# Designing a nanobody against a PadR regulator

Target, the transcription regulator PadR N-terminal domain-containing protein from Actinomycetes: MSERSMQEPTFLILTALAAAPQHGYGVISDVREISGGRVRLRAGTLYAALDRLQAEGLIATDREEIVEGRVRRYYRLTDEGGTRLAAEAERLRRHAEAAATRLRARLAGGAVFLQIPFRPSGARRLPGFSAGGAA

Starting nanobody, numbered sequentially rather than by an antibody scheme: QWQLVESGGGLVQAGGSLRLSCTASGFTVSTRRMAWYRQTAGNEREWVAFIDRKGRTNYAKSVKGRFTISRDNAKNTVYLQMNSLKPEDTAVYYCATFERDGLDYKVSHWGQGTPVTVSS

Here is the predicted structure of the unmutated complex.
Amino acid sequence: MSERSMQEPTFLILTALAAAPQHGYGVISDVREISGGRVRLRAGTLYAALDRLQAEGLIATDREEIVEGRVRRYYRLTDEGGTRLAAEAERLRRHAEAAATRLRARLAGGAVFLQIPFRPSGARRLPGFSAGGAA
Amino acid sequence: QWQLVESGGGLVQAGGSLRLSCTASGFTVSTRRMAWYRQTAGNEREWVAFIDRKGRTNYAKSVKGRFTISRDNAKNTVYLQMNSLKPEDTAVYYCATFERDGLDYKVSHWGQGTPVTVSS
């Protein structure tokens, strides 16, 4: 595969547009909220990303209107953008589930729970996150 | 240098119609966001109508259904068709174009204005 998966800021921008059209400052706010404060887009960075996404056909201008003396552009997700977002969301879900499953197995020693008394014999150290099945 | 020149203003009876023109020089109207504003004595300019680069339009509530903004790219001109005029539409009408300012756009150039008087 010559092209990697969608970058996180792009995923978050498309997610911010999934439910309804938004203006750019609303996208900045929503991306910050969705990411728990971790992704904070500056206006110039977002403007460049929106231009690229529009050129790629993943978003389009929904409308422009005057708000408080300024022209405000609203963007919407296109059908292709929605398809790409859904595919990426499913990919991320699968990766997150795989990681979570292996982390649970690591904490439990990778073994089924036996008839152990109330105090399990302490799991001291788990192997790395790809522990080769506690074998 | 960029200029916007409005014309077509004048005196008209209530219920009448008038078409304003705004001819641009120095730039092409089809590549720009264009708007009409109006100003009454003692007040700030208020937005009236807007047309974006793709020809989509938007209107202030006070004029929606009565006014129509359009453009003629061959004449490099933006129009404001004003129908069912009321005395409250009396104002100086200004054409405007915009430039980017962050994620929004602000007025970069104004025309000189064309006065419209609607008499009862």

All structures and binding effects here are computed predictions that await experimental testing.

## CDR3 and its supporting loops

Problem: With the starting nanobody as parent, what follows from changing phenylalanine 50 to arginine and leucine 103 to isoleucine?

Solution: The calculation disfavors this design. In the parent, Phe50 rests against target Glu64 and Val71, while Leu103 nestles among the target's helical residues Gly24, Tyr25, Ile28, Ala43, Leu46 and Tyr47. Added charge or altered branching could spoil these fits, but the new design cannot be placed reliably.

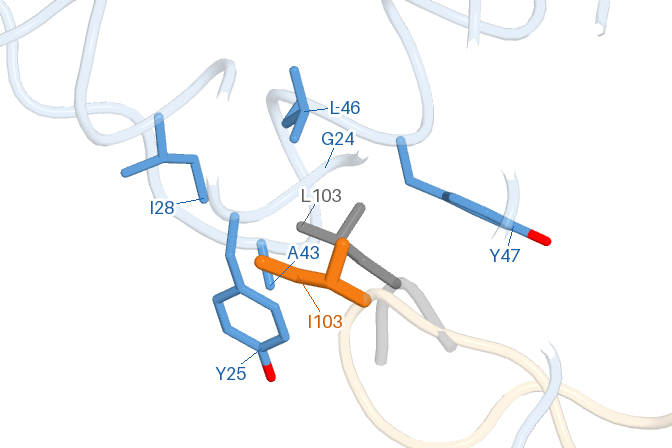
Leucine 103 to isoleucine, with the old side chain gray, the new one orange, and target residues including Tyr25, Ile28 and Leu46 blue. Dashes in these pictures mark polar contacts in a single prediction; the text counts only contacts that most of the models share.

Problem: What about aspartate 52 to asparagine, tyrosine 105 to leucine and lysine 106 to glutamate?

Solution: They are expected to reduce affinity greatly. The parent's Asp52 lies near target Glu64, and Lys106 only grazes target Arg70. Binder Tyr105 hydrogen-bonds to target Tyr47 and meets target Val71 through both packing and a backbone hydrogen bond. Losing this tyrosine is a plausible cause, though it is not isolated.

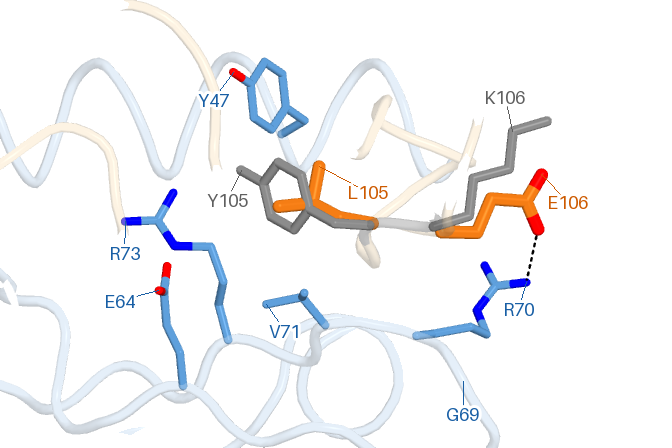
Tyrosine 105 to leucine and lysine 106 to glutamate, near target Tyr47, Arg70 and Val71.

Problem: How do arginine 33 to tyrosine, leucine 103 to phenylalanine and tyrosine 105 to leucine fare?

Solution: The design is disfavored by the calculation. Its pose is uncertain, but tyrosine cannot reproduce binder Arg33's salt bridge to target Glu64. Leu105 also lacks a hydroxyl, and Phe103 may crowd the target's helices.

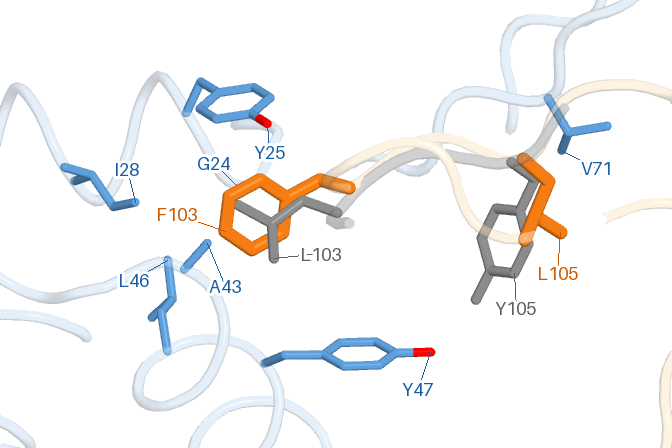
Leucine 103 to phenylalanine and tyrosine 105 to leucine, near target Tyr25, Tyr47 and Val71.

Problem: What does aspartate 104 to leucine do alone?

Solution: Predicted affinity falls sharply. Binder Asp104 lies against target Tyr25 and forms salt bridges with target Arg70 and Arg72. Leucine has a similar shape but is neutral, which suggests that the charge matters.

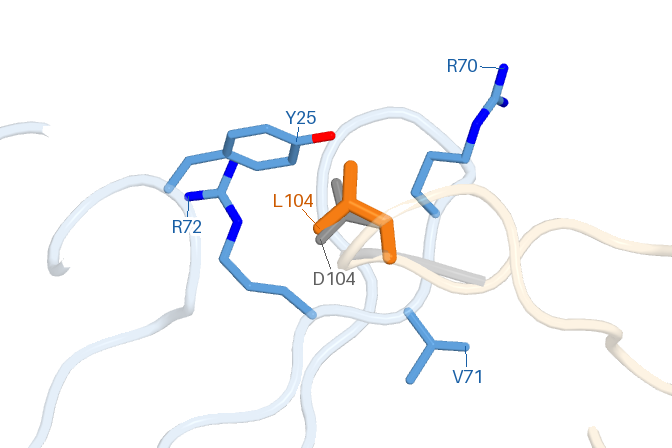
Aspartate 104 to leucine, beside target Tyr25, Arg70 and Arg72.

Problem: What comes of phenylalanine 50 to tyrosine, arginine 53 to aspartate and aspartate 104 to tryptophan?

Solution: The calculation strongly disfavors them. The parent's Arg53 sits near the like-charged target Arg73, so an acid might ease repulsion. Any relief is probably outweighed by losing the charge at 104, although no dependable pose confirms this.

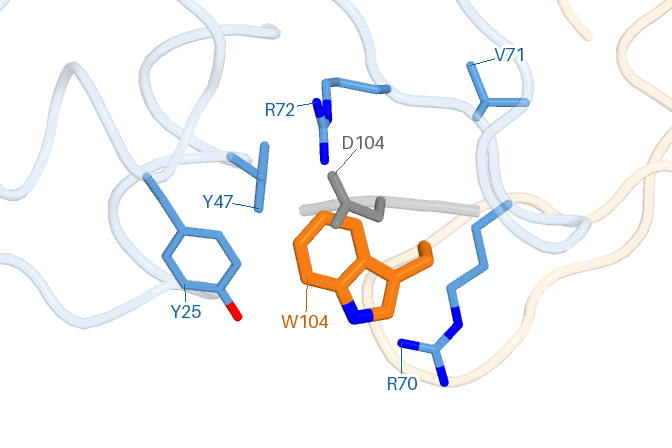
Aspartate 104 to tryptophan, with target Tyr25, Arg70 and Arg72.

Problem: What is the effect of arginine 33 to tryptophan, glycine 102 to tryptophan and tyrosine 105 to valine?

Solution: A large reduction in affinity is expected. Side chains that bonded to target Glu64 and Tyr47 are gone. Binder Gly102 only brushes target Tyr25 and Tyr47, but its flexibility may help the loop turn.

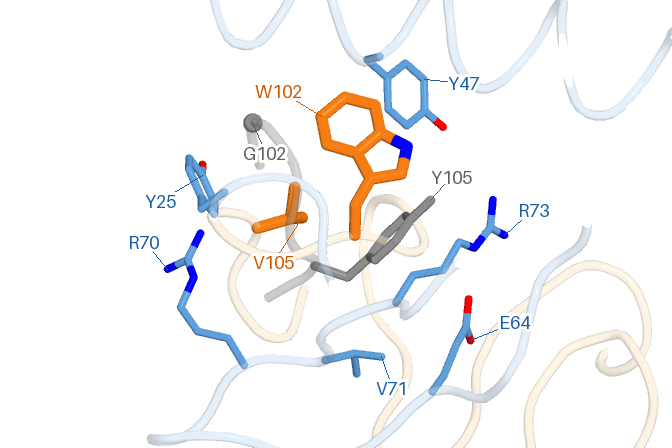
Glycine 102 to tryptophan and tyrosine 105 to valine, overlaid on the parent's pose near target Tyr25, Tyr47 and Val71.

Problem: How does a design with arginine 33 to tyrosine, arginine 53 to glutamine and aspartate 104 to tyrosine compare?

Solution: It is heavily disfavored by the calculation. Glutamine removes a positive charge near target Arg73, but the tyrosines give up salt bridges to target Glu64, Arg70 and Arg72, probably a poor trade.

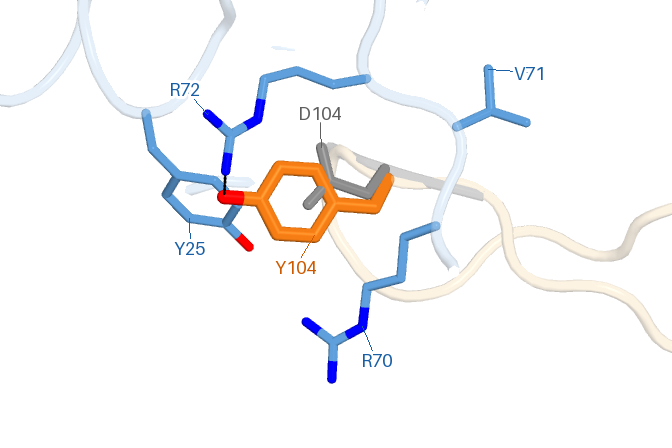
Aspartate 104 to tyrosine, beside target Tyr25, Arg70 and Arg72.

Problem: What happens with arginine 33 to isoleucine and arginine 100 to proline?

Solution: The pair is expected to reduce affinity. In the parent, Arg33 pairs with target Glu64 and Arg100 leans on target Tyr47. Isoleucine cannot supply the charge and proline may distort CDR3, though the new contacts are unresolved.

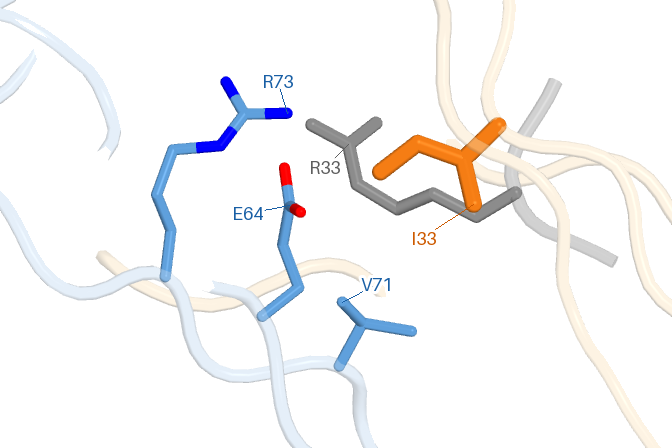
Arginine 33 to isoleucine, near target Glu64, Val71 and Arg73.

## Around target Arg70 and Arg72

Problem: What results from phenylalanine 98 to isoleucine and aspartate 104 to glycine?

Solution: The calculation strongly disfavors both together. Binder Phe98 covers target Ile66 and Val71, which isoleucine may reach less well. Glycine offers the target's arginines no charged partner and may loosen the loop.

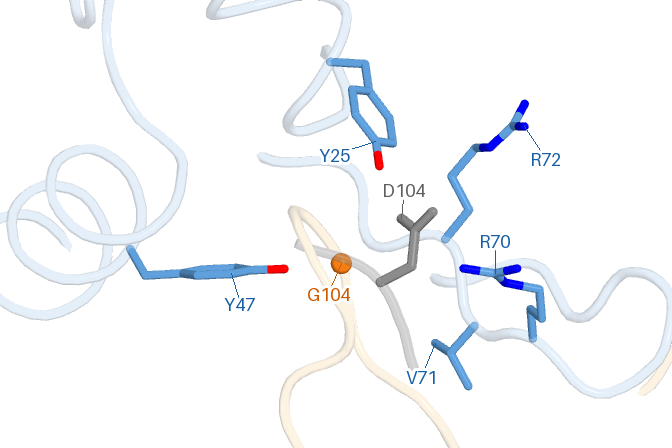
Aspartate 104 to glycine, with target Tyr25, Arg70 and Arg72.

Problem: How does aspartate 104 to isoleucine fare by itself?

Solution: It is expected to reduce affinity greatly. As with leucine, no reliable pose emerges. A hydrocarbon side chain apparently cannot make up for the salt bridges to target Arg70 and Arg72.

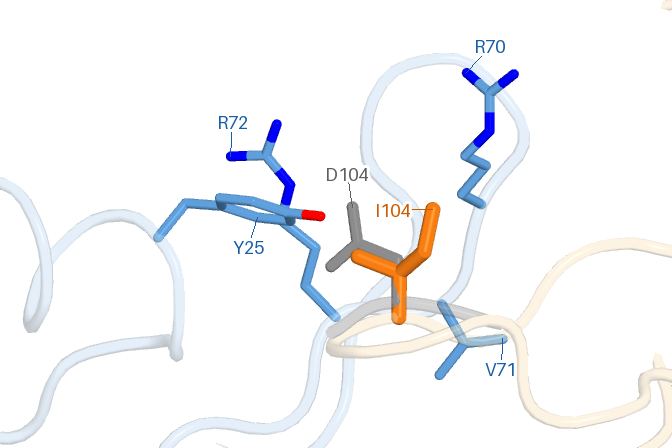
Aspartate 104 to isoleucine, near target Tyr25, Arg70 and Arg72.

Problem: What about arginine 100 to leucine with aspartate 104 to tryptophan?

Solution: This design is strongly disfavored by the calculation. It replaces the side chain resting on target Tyr47 and removes the acid facing the target's arginines. The earlier single replacements suggest that the latter could suffice.

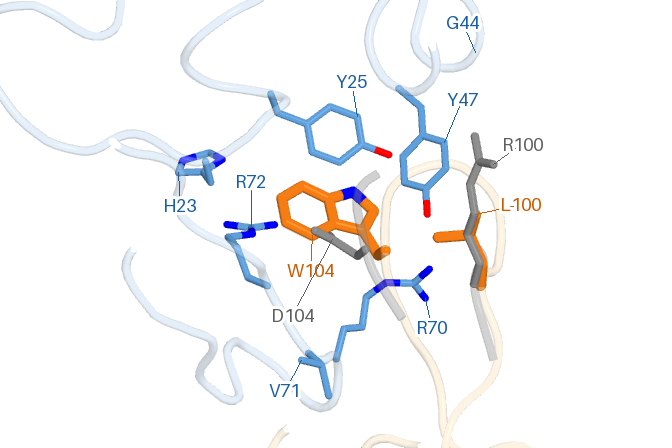
Arginine 100 to leucine and aspartate 104 to tryptophan, overlaid on the parent's pose near target Tyr47, Arg70 and Arg72.

Problem: What does aspartate 104 to glutamate do alone?

Solution: It is expected to enhance affinity, and this design becomes the parent. Glu104 keeps the salt bridges to target Arg70 and Arg72 and the contact with target Tyr25, although close packing against the arginines is lost. Its extra methylene may position the charge more comfortably.

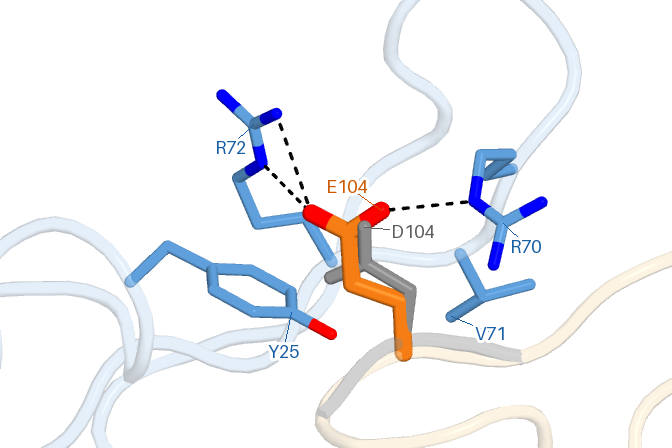
Aspartate 104 to glutamate, beside target Tyr25, Arg70 and Arg72.

Problem: What follows from phenylalanine 98 to leucine, aspartate 101 to tyrosine and leucine 103 to tryptophan?

Solution: Predicted affinity drops steeply. Tyrosine cannot maintain binder Asp101's salt bridge to target Arg70, leucine offers target Ile66 and Val71 less surface, and tryptophan may overfill the helical pocket. Their contributions cannot be separated.

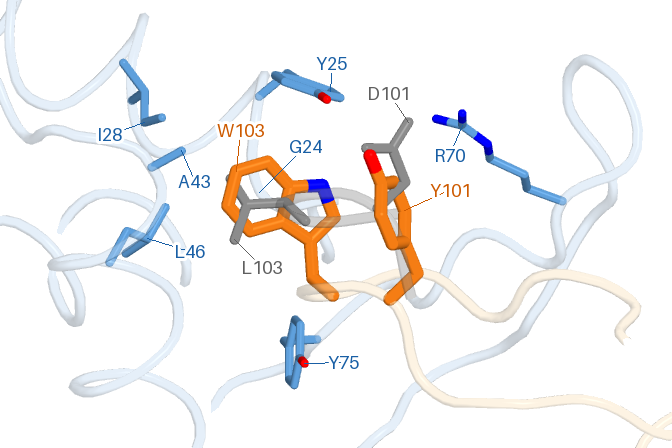
Leucine 103 to tryptophan and aspartate 101 to tyrosine, near target Tyr25, Leu46 and Arg70.

## CDR2 and target Glu64

Problem: How do phenylalanine 50 to tyrosine, lysine 54 to glutamate and valine 107 to isoleucine fare?

Solution: The calculation favors this design, and all three replacements carry forward. Tyr50 adds a hydrogen bond to target Glu64 while staying against target Ile66 and Val71. Glu54 forms a salt bridge with target Arg73, where lysine had no steady partner, and binder Arg53 no longer sits close to that arginine. Ile107, like valine, only skims target Gly69.

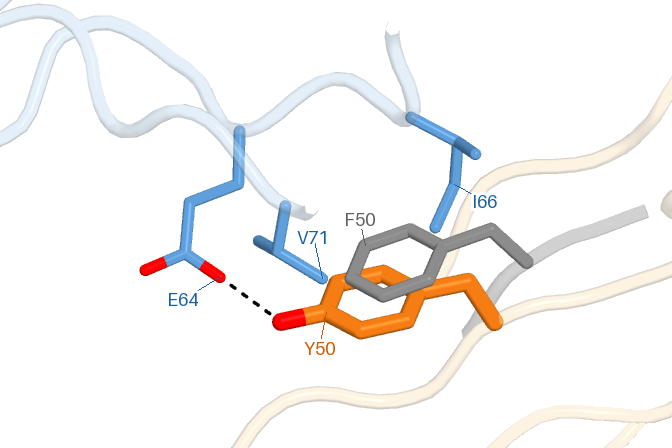
Phenylalanine 50 to tyrosine, with target Glu64, Ile66 and Val71.

Problem: What happens on reverting tyrosine 50 to phenylalanine?

Solution: Expected affinity is about unchanged, and the parent keeps Tyr50. Phenylalanine loses the hydrogen bond but lies against target Glu64, Ile66 and Val71. The hydroxyl therefore seems dispensable, pointing to binder Glu54, Ile107 or both for the preceding gain.

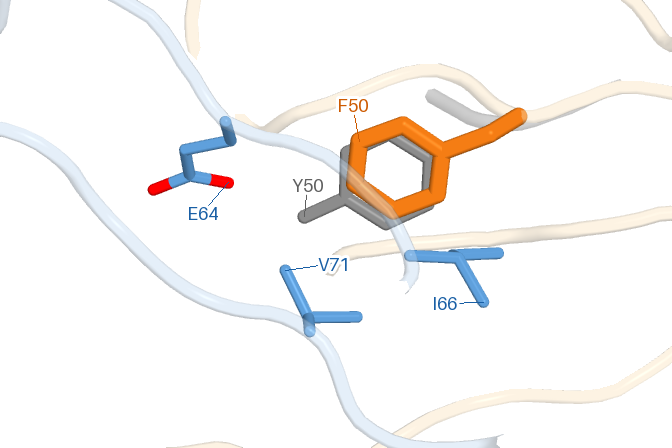
Tyrosine 50 to phenylalanine, with target Glu64, Ile66 and Val71.

Problem: What comes of aspartate 52 to asparagine and arginine 56 to alanine?

Solution: The pair is expected to enhance affinity and joins the parent. Asn52 hydrogen-bonds to target Glu64, where aspartate presented a like charge. Ala56 gives up contact with target Thr61 but removes a positive charge near target Arg73. Relieving either repulsion could help. Elsewhere, binder Asn58 now meets target Ile66, and binder Ile107 gains packing and a backbone hydrogen bond with target Gly69.

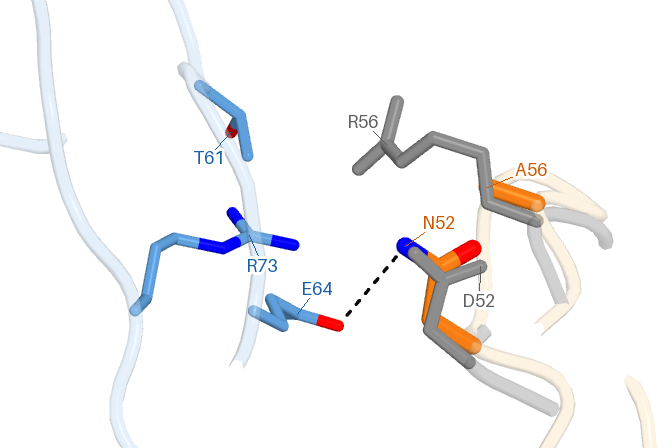
Aspartate 52 to asparagine and arginine 56 to alanine, near target Thr61, Glu64 and Arg73.

## The helical pocket and CDR2

Problem: What is the effect of arginine 33 to tyrosine, asparagine 52 to arginine and leucine 103 to glutamine?

Solution: The calculation strongly disfavors the combination. Two partners of target Glu64 are replaced, and a polar amide probably suits the largely nonpolar pocket poorly. Without a trustworthy pose, the cause remains open.

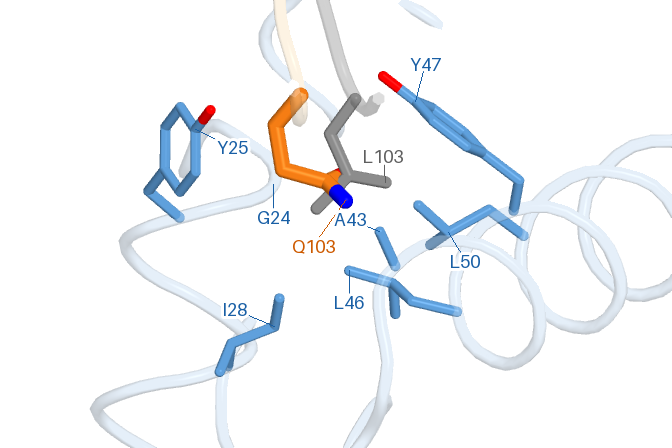
Leucine 103 to glutamine, among target Tyr25, Ile28, Leu46 and Tyr47.

Problem: What results from glutamate 54 to aspartate and leucine 103 to valine?

Solution: They are expected to reduce affinity greatly. Asp54 loses the salt bridge to target Arg73. Val103 still touches target Gly24, Tyr25, Ala43 and Leu46, but loses target Ile28 and Tyr47 and the backbone hydrogen bond to Tyr25. Each side chain is one carbon shorter, so reach may matter at either position or both.

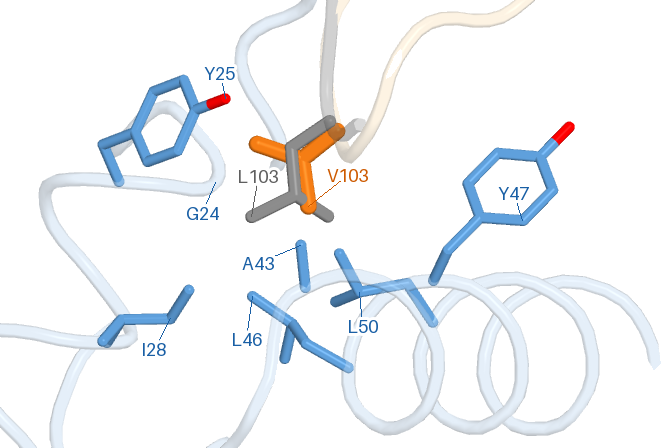
Leucine 103 to valine, among target Tyr25, Ile28, Leu46 and Tyr47.

## The whole interface

The best design, strongly favored by the calculation over the start, carries Tyr50, Asn52, Glu54, Ala56, Glu104 and Ile107: QWQLVESGGGLVQAGGSLRLSCTASGFTVSTRRMAWYRQTAGNEREWVAYINREGATNYAKSVKGRFTISRDNAKNTVYLQMNSLKPEDTAVYYCATFERDGLEYKISHWGQGTPVTVSS

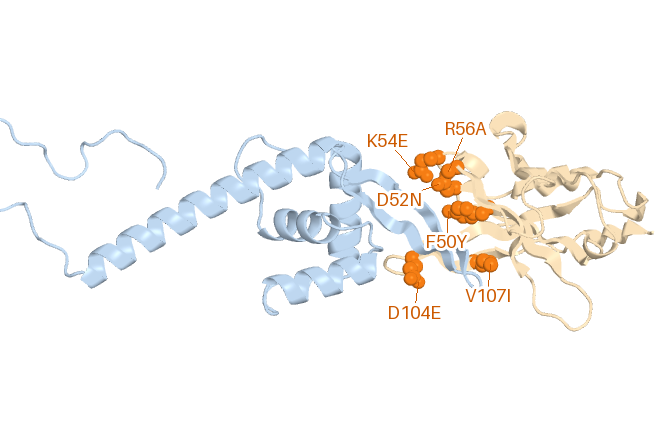
The final complex, with the target pale blue, the binder pale orange and side chains that differ from the start as orange spheres.

The predictions favor an acid at binder position 104, preferably glutamate, facing target Arg70 and Arg72. Evidence from combined replacements also supports keeping binder Leu103 in the helical pocket, Tyr105 against target Tyr47, Phe98 against target Val71 and Asp101 beside target Arg70.

Around target Glu64, they favor a binder with Arg33, neutral Asn52 and either phenylalanine or tyrosine at 50. Near target Arg73, they favor less positive charge, as with binder Glu54 and Ala56, though neither is tested alone.

The clearest thing to avoid is an uncharged residue at 104. Every design that replaces binder Arg33, Leu103 or Tyr105 is also predicted to bind more weakly, although each carries other replacements too.